# Shaping a nanobody against peptide deformylase

The target is peptide deformylase from Planctomycetota: MEILLYPDPRLQVACTPVGEVDGSVRALVGRMLELMFAHRGVGLAAPQVGVAARLFVASPGFDPEDCRVFINPRIVAASGVQEGDEGCLSFPEISCKLKRSARVTIEALDLAGRTFSQEAEELAARIYQHEIDHLDGRLLVDRMGSMARLAHRRALRDLQQRFEKARTT

The starting binder is this nanobody: QVQLVESGGGLVQPGRSLRLSCAASGYDISDALMAWYRQAPGKQRELVASIFPSGRAMYADSVKGRFTISRDNGKNTVYLQMNSLKPEDTAVYYCNVILEGYWGQGTQVTVSS

Computed backbone of the complex, before any changes:
Amino acid sequence: MEILLYPDPRLQVACTPVGEVDGSVRALVGRMLELMFAHRGVGLAAPQVGVAARLFVASPGFDPEDCRVFINPRIVAASGVQEGDEGCLSFPEISCKLKRSARVTIEALDLAGRTFSQEAEELAARIYQHEIDHLDGRLLVDRMGSMARLAHRRALRDLQQRFEKARTT
Amino acid sequence: QVQLVESGGGLVQPGRSLRLSCAASGYDISDALMAWYRQAPGKQRELVASIFPSGRAMYADSVKGRFTISRDNGKNTVYLQMNSLKPEDTAVYYCNVILEGYWGQGTQVTVSS
């Protein structure tokens, strides 16, 4: 299992809800958590590892004690505005300032298949909005404004050329 | 029913070693993030070590270089090797399945001269 990089088309699929939270979902979560920590990330969505399922993992504190899983998540409330640097494990070496809701309320299933609700603000809220974008097939590049895209045009081009070269060799 | 059973605790002198075991039943630990926590009298429970499915481990700073977490998925068991024990390591040690909320009953470790 490895993290997919932009512009891999598997990153842009609409993910399917998880039906049953079973042993295969638990195995996926364990492996995703391991990959997330290994790459020094604070969030990782299933499509980033080639699985079109509506789930993501996070550790906003970058700490095993602060591990979270969100299965079939949806934002049920959002308020405020924040602007801050945002990176993505599928866009190595790229970071840009993005506006997000400052606060969100997420409803999701846990690993027991039970519904829960969590309020989040600031960094955690940013992480969750970023990961839910992945589940909808929306990437960091899709959130950039025209100035941010221009500022990173070379880096985005290099990623695309790297992907195209790998496909032709 | 999921059950985690810790064993291997005891009374030891400073500088000695102990090996804790956590045997799981009713739950396959092979793909789980497993952890050891400890709780000293009058203190909050704290994370000591964690181990990913691959065997990659993370440690609290206070135990780095002295403790080693390991797993044997064939025996459905997690271990904590505790070397160079200090009086401040005195606590009840608990095994845990991260994200699942399964906890053992704990095993007492007392380090005293």
């Amino acid at each position: 299992m490895e993290i997919l990089l932009y512009p891999d088309p598997r990153l842009q699929v609409a993910c399917t809800p998880v039906g049953e939270v079973d042993g295969s979902v638990r195995a996926l979560v364990g492996r995703m958590l391991e990959l997330m920590f290994a790459h020094r990330g604070v969030g990782l969505a299933a499509p980033q590892v080639g699985v079109a399922a509506r789930l993501f993992v996070a550790s906003p504190g970058f700490d095993p004690e602060d591990c979270r899983v969100f299965i079939n998540p949806r934002i049920v409330a959002a308020s405020g505005v924040q602007e801050g640097d945002e990176g993505c494990l599928s866009f190595p070496e790229i970071s840009c300032k993005l506006k997000r809701s400052a606060r969100v309320t997420i409803e999701a299933l846990d690993l027991a298949g039970r519904t829960f609700s969590q309020e989040a603000e600031e960094l955690a809220a940013r992480i969750y909005q970023h990961e839910i974008d992945h589940l909808d097939g929306r990437l960091l590049v899709d959130r950039m404004g025209s100035m941010a895209r221009l500022a990173h045009r070379r880096a985005l081009r290099d990623l695309q050329q790297r992907f195209e070269k790998a496909r032709t060799t | 029913q999921v059950q985690l059973v810790e064993s291997g605790g005891g009374l030891v002198q400073p500088g000695r070693s102990l090996r804790l075991s956590c045997a799981a039943s009713g739950y396959d630990i092979s793909d789980a993030l497993m952890a050891w926590y400890r709780q000293a009298p009058g203190k909050q429970r704290e994370l000591v070590a964690s181990i990913f499915p691959s065997g990659r481990a993370m440690y609290a700073d206070s135990v780095k270089g002295r403790f080693t977490i390991s797993r044997d998925n064939g025996k459905n068991t997690v271990y904590l090797q505790m070397n160079s024990l200090k009086p401040e390591d005195t606590a009840v040690y608990y095994c845990n399945v991260i994200l699942e909320g399964y906890w053992g009953q704990g095993t007492q470790v007392t380090v005293s001269s």

The site on the target combines a helical stretch from R26 to A38, a loop carrying P64, E65 and C67, the strand residues R68 and V69, and L111 from another loop. At the outset, the binder's CDR1 meets the helix, CDR2 spans the helix and target P64, and CDR3 reaches the strand and its surroundings. Numbering runs sequentially along each chain and follows no antibody scheme.

All structures and binding effects here are computed predictions, and none comes from an experiment. Each step makes one mutation in the current lead, the best design up to that point.

## CDR2 beside the helix

Can you tell me if P to G at binder position 53 compromises binding? It doesn't; it is predicted to strengthen it. Proline only grazes target G30 and E34, and glycine grazes E34 alone. The gains appear elsewhere, as binder D31 settles against target R31 and binder I98 against target C67. Removing the rigid ring may let the loop relax and the binder seat more closely. G53 is carried forward.

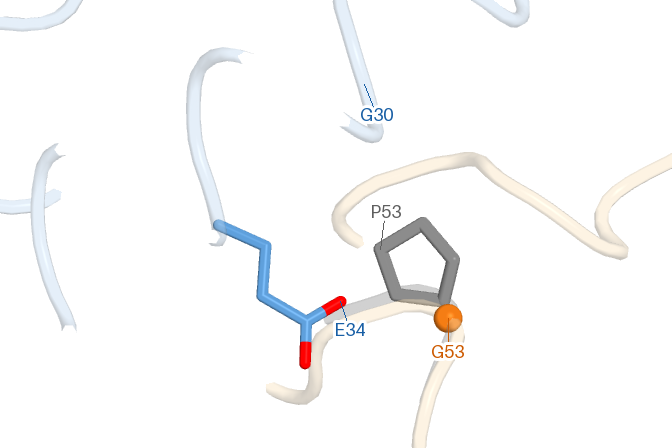
P to G at position 53 near target G30 and E34, with the old side chain in gray, the new in orange and target residues in blue. The close-ups each come from a single predicted structure, whose polar contacts are dashed; a bond that most other predictions lack is treated as absent in the text.

## CDR3 at the loop and strand

Does L to F at position 99 compromise binding relative to the current lead? Yes, the prediction is far worse. This leucine nestles among target C67, R68, V69 and L111, whereas the phenylalanine variant cannot be placed reliably. Both side chains are hydrophobic, so the likely trouble is fitting a broad, rigid ring into a space that suits leucine.

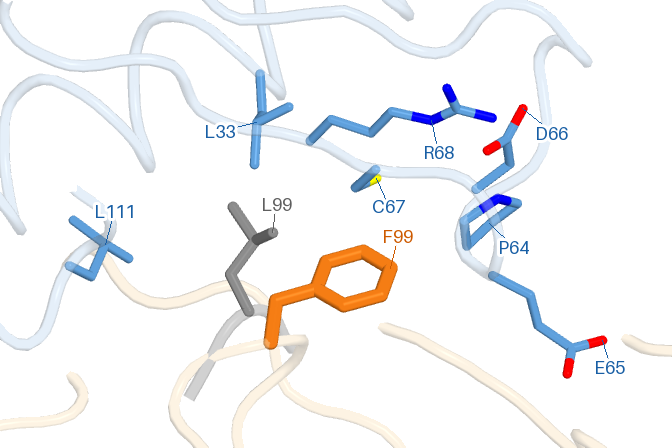
L to F at position 99, laid onto the earlier pose, with target L33, P64 to R68, and L111.

Does I to V at position 98 help or hurt? It hurts predicted binding. Both residues rest against target C67, so the contacts alone do not explain the loss. Valine is one carbon smaller and may fill the space less completely.

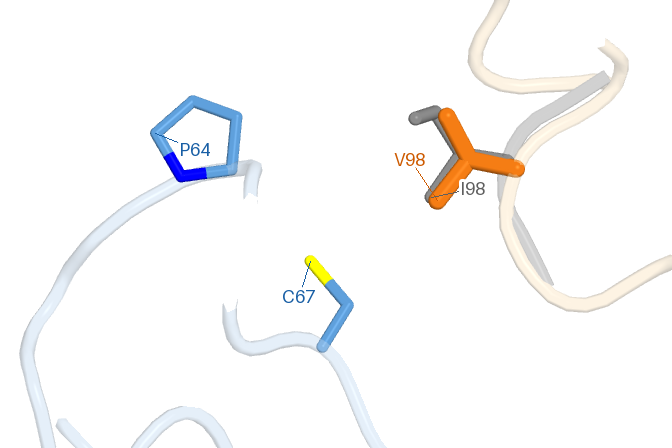
I to V at position 98, beside target P64 and C67.

Does the variant with I to L at position 98 show enhanced affinity over the current lead? No, its computed affinity is comparable. Leucine trades target C67 for P64. Binder Y37 gains packing and a hydrogen bond with target E65, while binder L99 loses touch with target R68. These gains and losses may roughly cancel, and I98 stays.

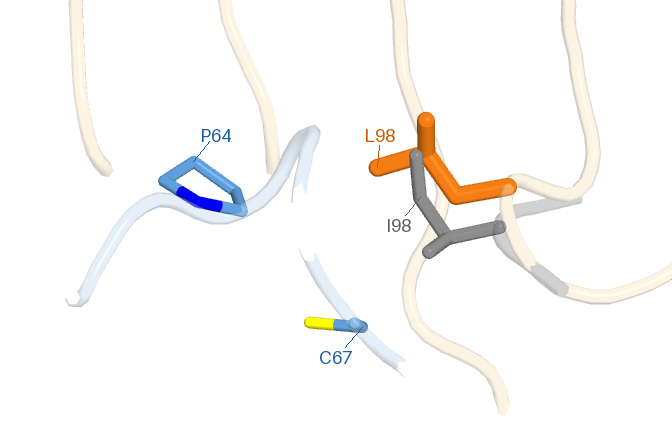
I to L at position 98, beside target P64 and C67.

## CDR2 between the helix and target P64

Can you tell me if F to Y at position 52 compromises binding? Yes, predicted binding is severely compromised. Phenylalanine lies against target L33, E34 and F37, but with tyrosine no dependable complex emerges. The only addition is a hydroxyl, which may lack either room or a hydrogen-bond partner on this largely nonpolar patch.

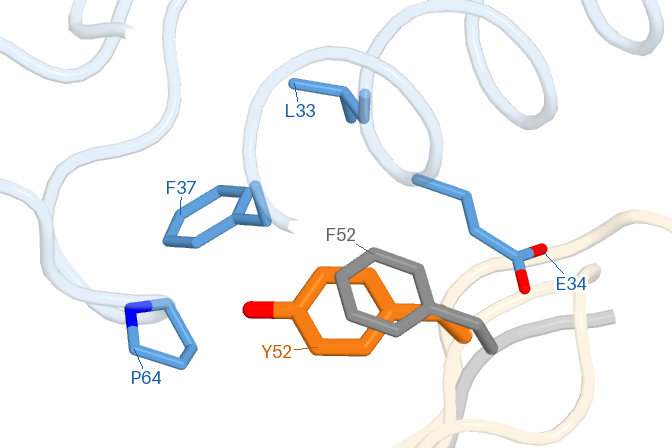
F to Y at position 52, laid onto the earlier pose, with target L33, E34, F37 and P64.

Does G to A at position 53 compromise binding relative to the current lead? Yes, it is predicted to weaken it. Alanine, like glycine, only brushes target E34. Binder Y37 gains contact with target E65, but binder D31 no longer rests on target R31. Even a methyl group may restrict a backbone shape that glycine allows.

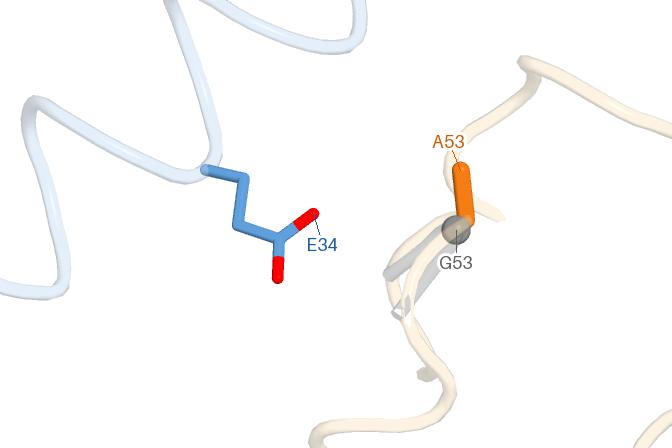
G to A at position 53, beside target E34.

Does S to L at position 50 help or hurt? It hurts modelled binding badly. Serine makes only glancing contact with target P64, and leucine leaves the binder without a convincing placement. A light contact need not mean spare room: the larger side chain probably crowds the target loop or its own neighbours.

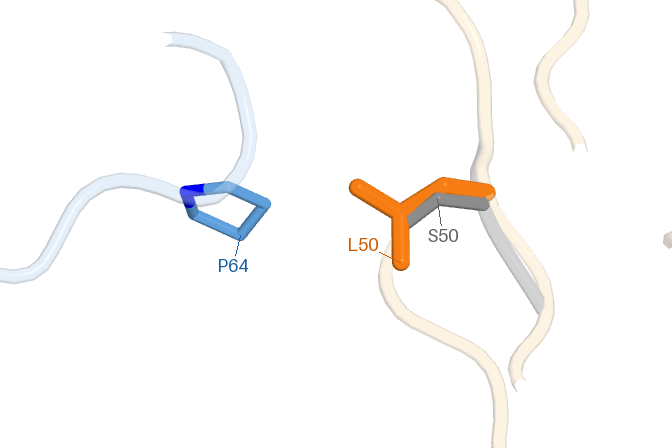
S to L at position 50, beside target P64.

Does the variant with M to F at position 58 show enhanced affinity over the current lead? No, its expected affinity is greatly diminished. Methionine leans on target P64, while the phenylalanine variant has no trustworthy bound arrangement. A slender, flexible chain can presumably mould itself to the proline in a way that a stiff ring cannot.

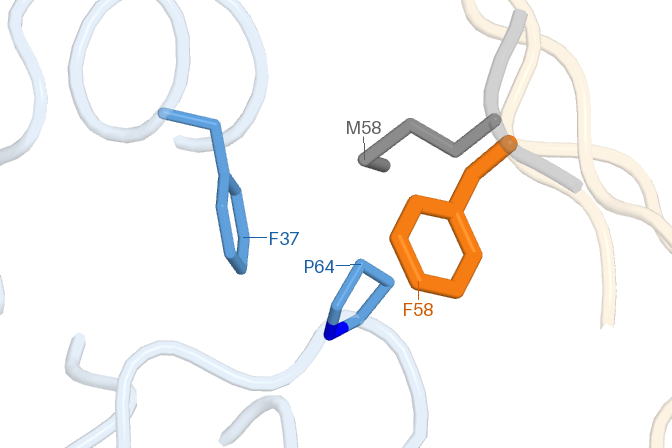
M to F at position 58, beside target F37 and P64.

Can you tell me if F to K at position 52 compromises binding? Yes, and the predicted loss is large. The ring's contacts with target L33, E34 and F37 disappear, lysine finds no lasting partner, and the binder sits differently. Although target E34 offers an opposite charge, this spot seems to need a nonpolar surface more. F52 stays.

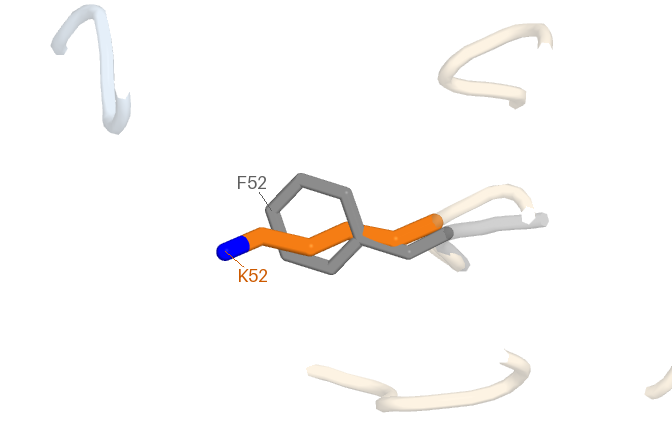
F to K at position 52, with the earlier binder laid onto the variant's pose and no target residue close enough to draw.

## Along the target helix

Does D to R at binder position 31 compromise binding relative to the current lead? Yes, predicted binding falls sharply. This CDR1 aspartate touches target A27 and R31 and forms a salt bridge with the latter. With arginine, the binder's placement becomes uncertain. The mutation puts a positive charge opposite another positive charge, which plausibly turns attraction into repulsion.

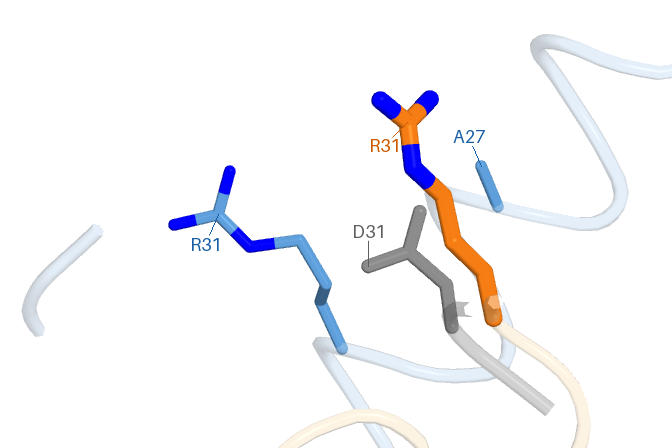
D to R at binder position 31, beside target A27 and R31.

Does R to F at position 56 help or hurt? Neither, as predicted binding is about the same. This CDR2 arginine skims target E34, F37 and A38. Phenylalanine sits more firmly on F37 and A38, and binder Y37 picks up contact with target E65. The added packing brings no clear benefit, for reasons the contacts do not reveal, and R56 stays.

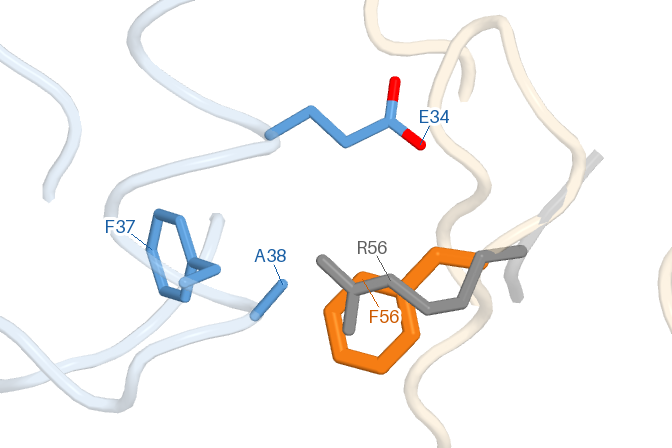
R to F at position 56, beside target E34, F37 and A38.

## CDR3 and its surroundings

Does the variant with G to D at position 101 show enhanced affinity over the current lead? Yes, its predicted affinity is enhanced. Neither residue keeps a consistent contact with the target, so direct interactions cannot explain the gain. Aspartate might steady CDR3 or alter its charge favorably, but both ideas are conjecture. D101 joins G53 in the current lead.

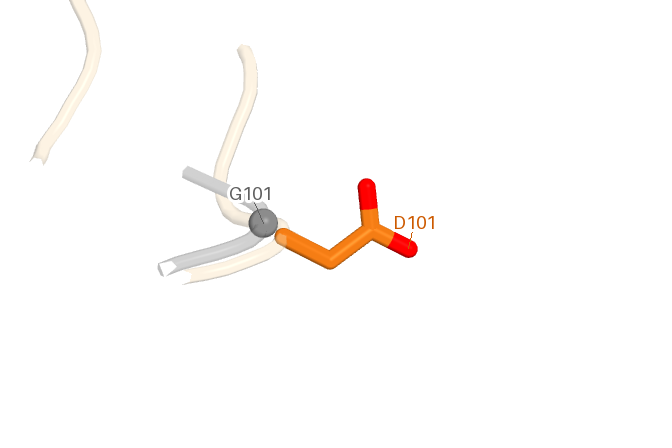
G to D at position 101, with no target residue close enough to draw.

Can you tell me if L to V at position 99 compromises binding? Yes, computed binding is heavily compromised. Leucine reaches target C67, R68, V69 and L111, whereas the valine variant has no reliable docking position. Valine is shorter and branches next to the backbone, so it probably cannot span that cluster.

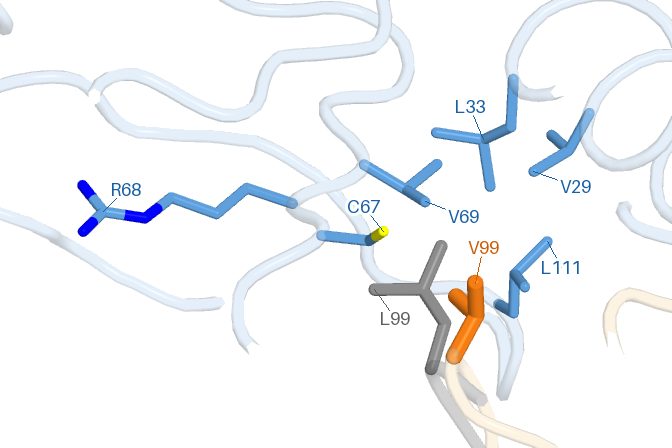
L to V at position 99, among target V29, L33, C67, R68, V69 and L111.

Does L to F at position 99 compromise binding now that the current lead carries D101? Yes, the prediction is again far worse. Leucine's fit against target C67, R68, V69 and L111 gives way to an uncertain complex. With both a smaller and a larger hydrophobic residue faring poorly, this spot appears to select for shape.

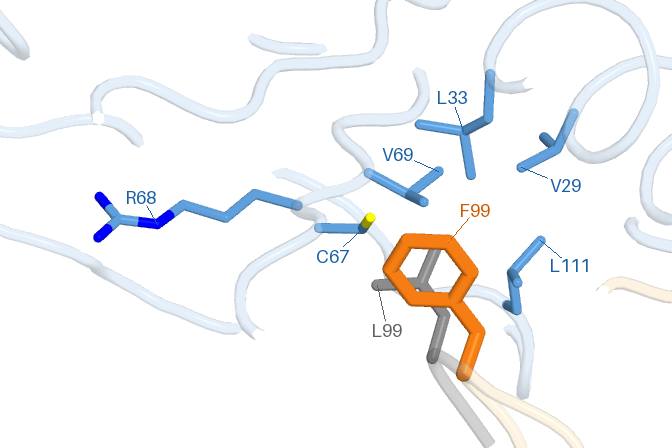
L to F at position 99, among target V29, L33, C67, R68, V69 and L111.

## CDR1 and CDR2 around target L33 and E34

Does F to P at position 52 help or hurt? It hurts predicted binding greatly. Phenylalanine covers target L33, E34 and F37, and the proline variant cannot be positioned with confidence. Proline offers much less surface and may also distort the loop. Taken with tyrosine and lysine, it suggests a need for a large, wholly nonpolar side chain.

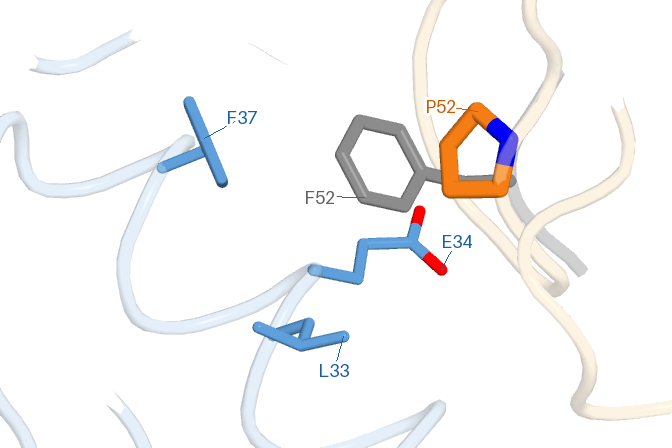
F to P at position 52, laid onto the earlier pose, with target L33, E34 and F37.

Does the variant with G to A at position 53 show enhanced affinity over the current lead, with D101 in place? No, its modelled affinity is diminished. Both residues scarcely reach target E34. Binder E100 regains a salt bridge with target R26, also seen in the starting design, so the contacts do not account for the decline.

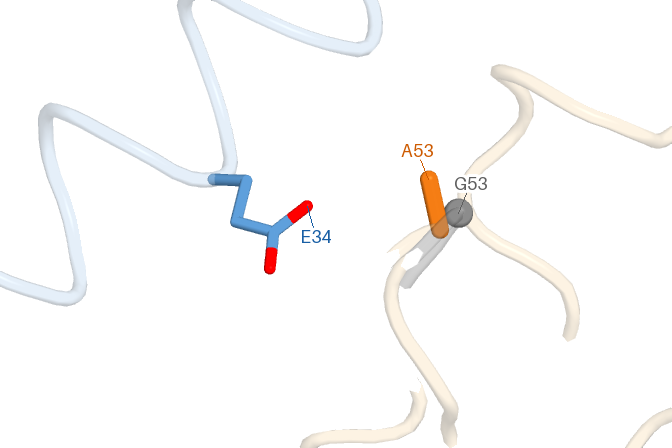
G to A at position 53, beside target E34.

Can you tell me if L to F at binder position 33 compromises binding? It doesn't; binding is predicted to be stronger. This CDR1 leucine only grazes target C67, while phenylalanine lies against target L33 and P64. The larger ring seems to fill unused hydrophobic space between the target's helix and loop. F33 is carried forward.

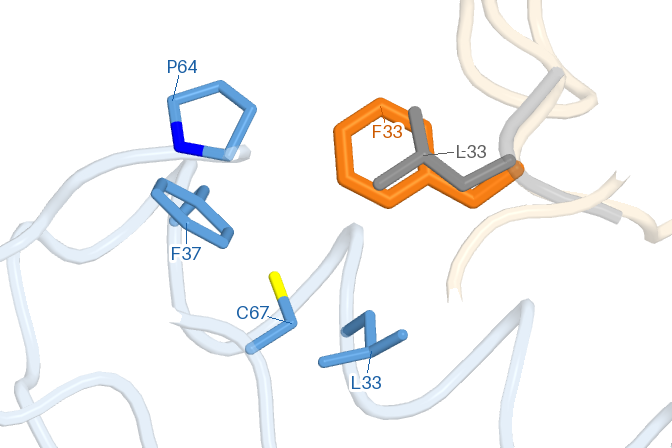
L to F at binder position 33, among target L33, F37, P64 and C67.

Does G to A at position 53 compromise binding relative to the current lead, which now includes F33? Yes, predicted binding is weaker. Glycine brushes target E34, and alanine now rests against target R31, yet the new contact does not make it the better residue. The same result in three backgrounds suggests that the loop benefits from glycine's backbone freedom or minimal size.

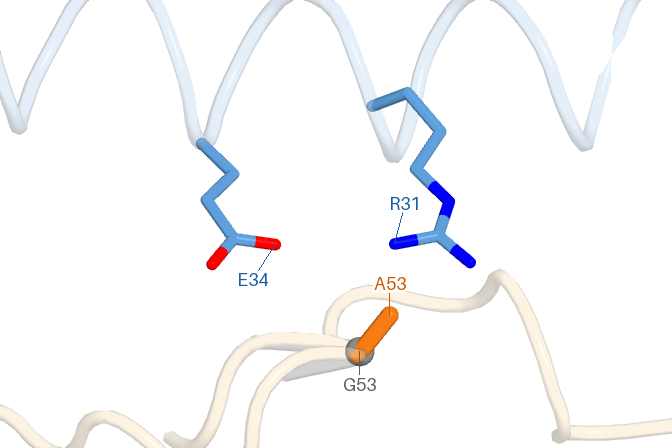
G to A at position 53, beside target R31 and E34.

## The whole interface

The best design combines L to F at position 33, P to G at position 53 and G to D at position 101, and it is predicted to bind far better than the start.

Its sequence is: QVQLVESGGGLVQPGRSLRLSCAASGYDISDAFMAWYRQAPGKQRELVASIFGSGRAMYADSVKGRFTISRDNGKNTVYLQMNSLKPEDTAVYYCNVILEDYWGQGTQVTVSS

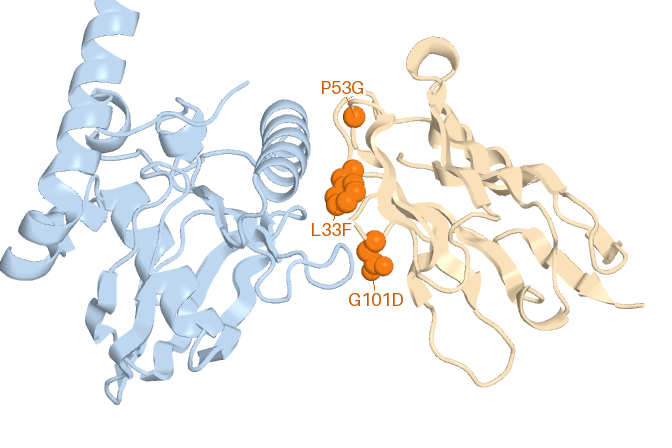
The whole final complex, with the target in pale blue, the binder in pale orange and the side chains that differ from the start as orange spheres.

So what does this target want from a binder? The predictions favor closely fitted hydrophobic side chains: leucine at position 99 against target C67, R68, V69 and L111, phenylalanine at 52 against target E34 and F37, and phenylalanine at 33 against target L33 and P64. Beside them, they favor flexible methionine at 58, small serine at 50, and isoleucine or leucine over valine at 98.

The favored design surrounds this packing with polar contacts. Binder D31 pairs with target R31, binder E100 pairs with target R26, and binder S54 hydrogen-bonds to target E34, although only the first of these is probed by mutation. The predictions also prefer glycine at 53 and aspartate at 101, despite little or no target contact, while position 56 accepts arginine or phenylalanine.

They argue against a positive charge at binder position 31, extra bulk at 50 or 58, alanine or proline at 53, a smaller or larger side chain at 99, and a hydroxyl, a charge or a proline at 52. Added bulk is favored only where there appears to be room for it, as at binder position 33.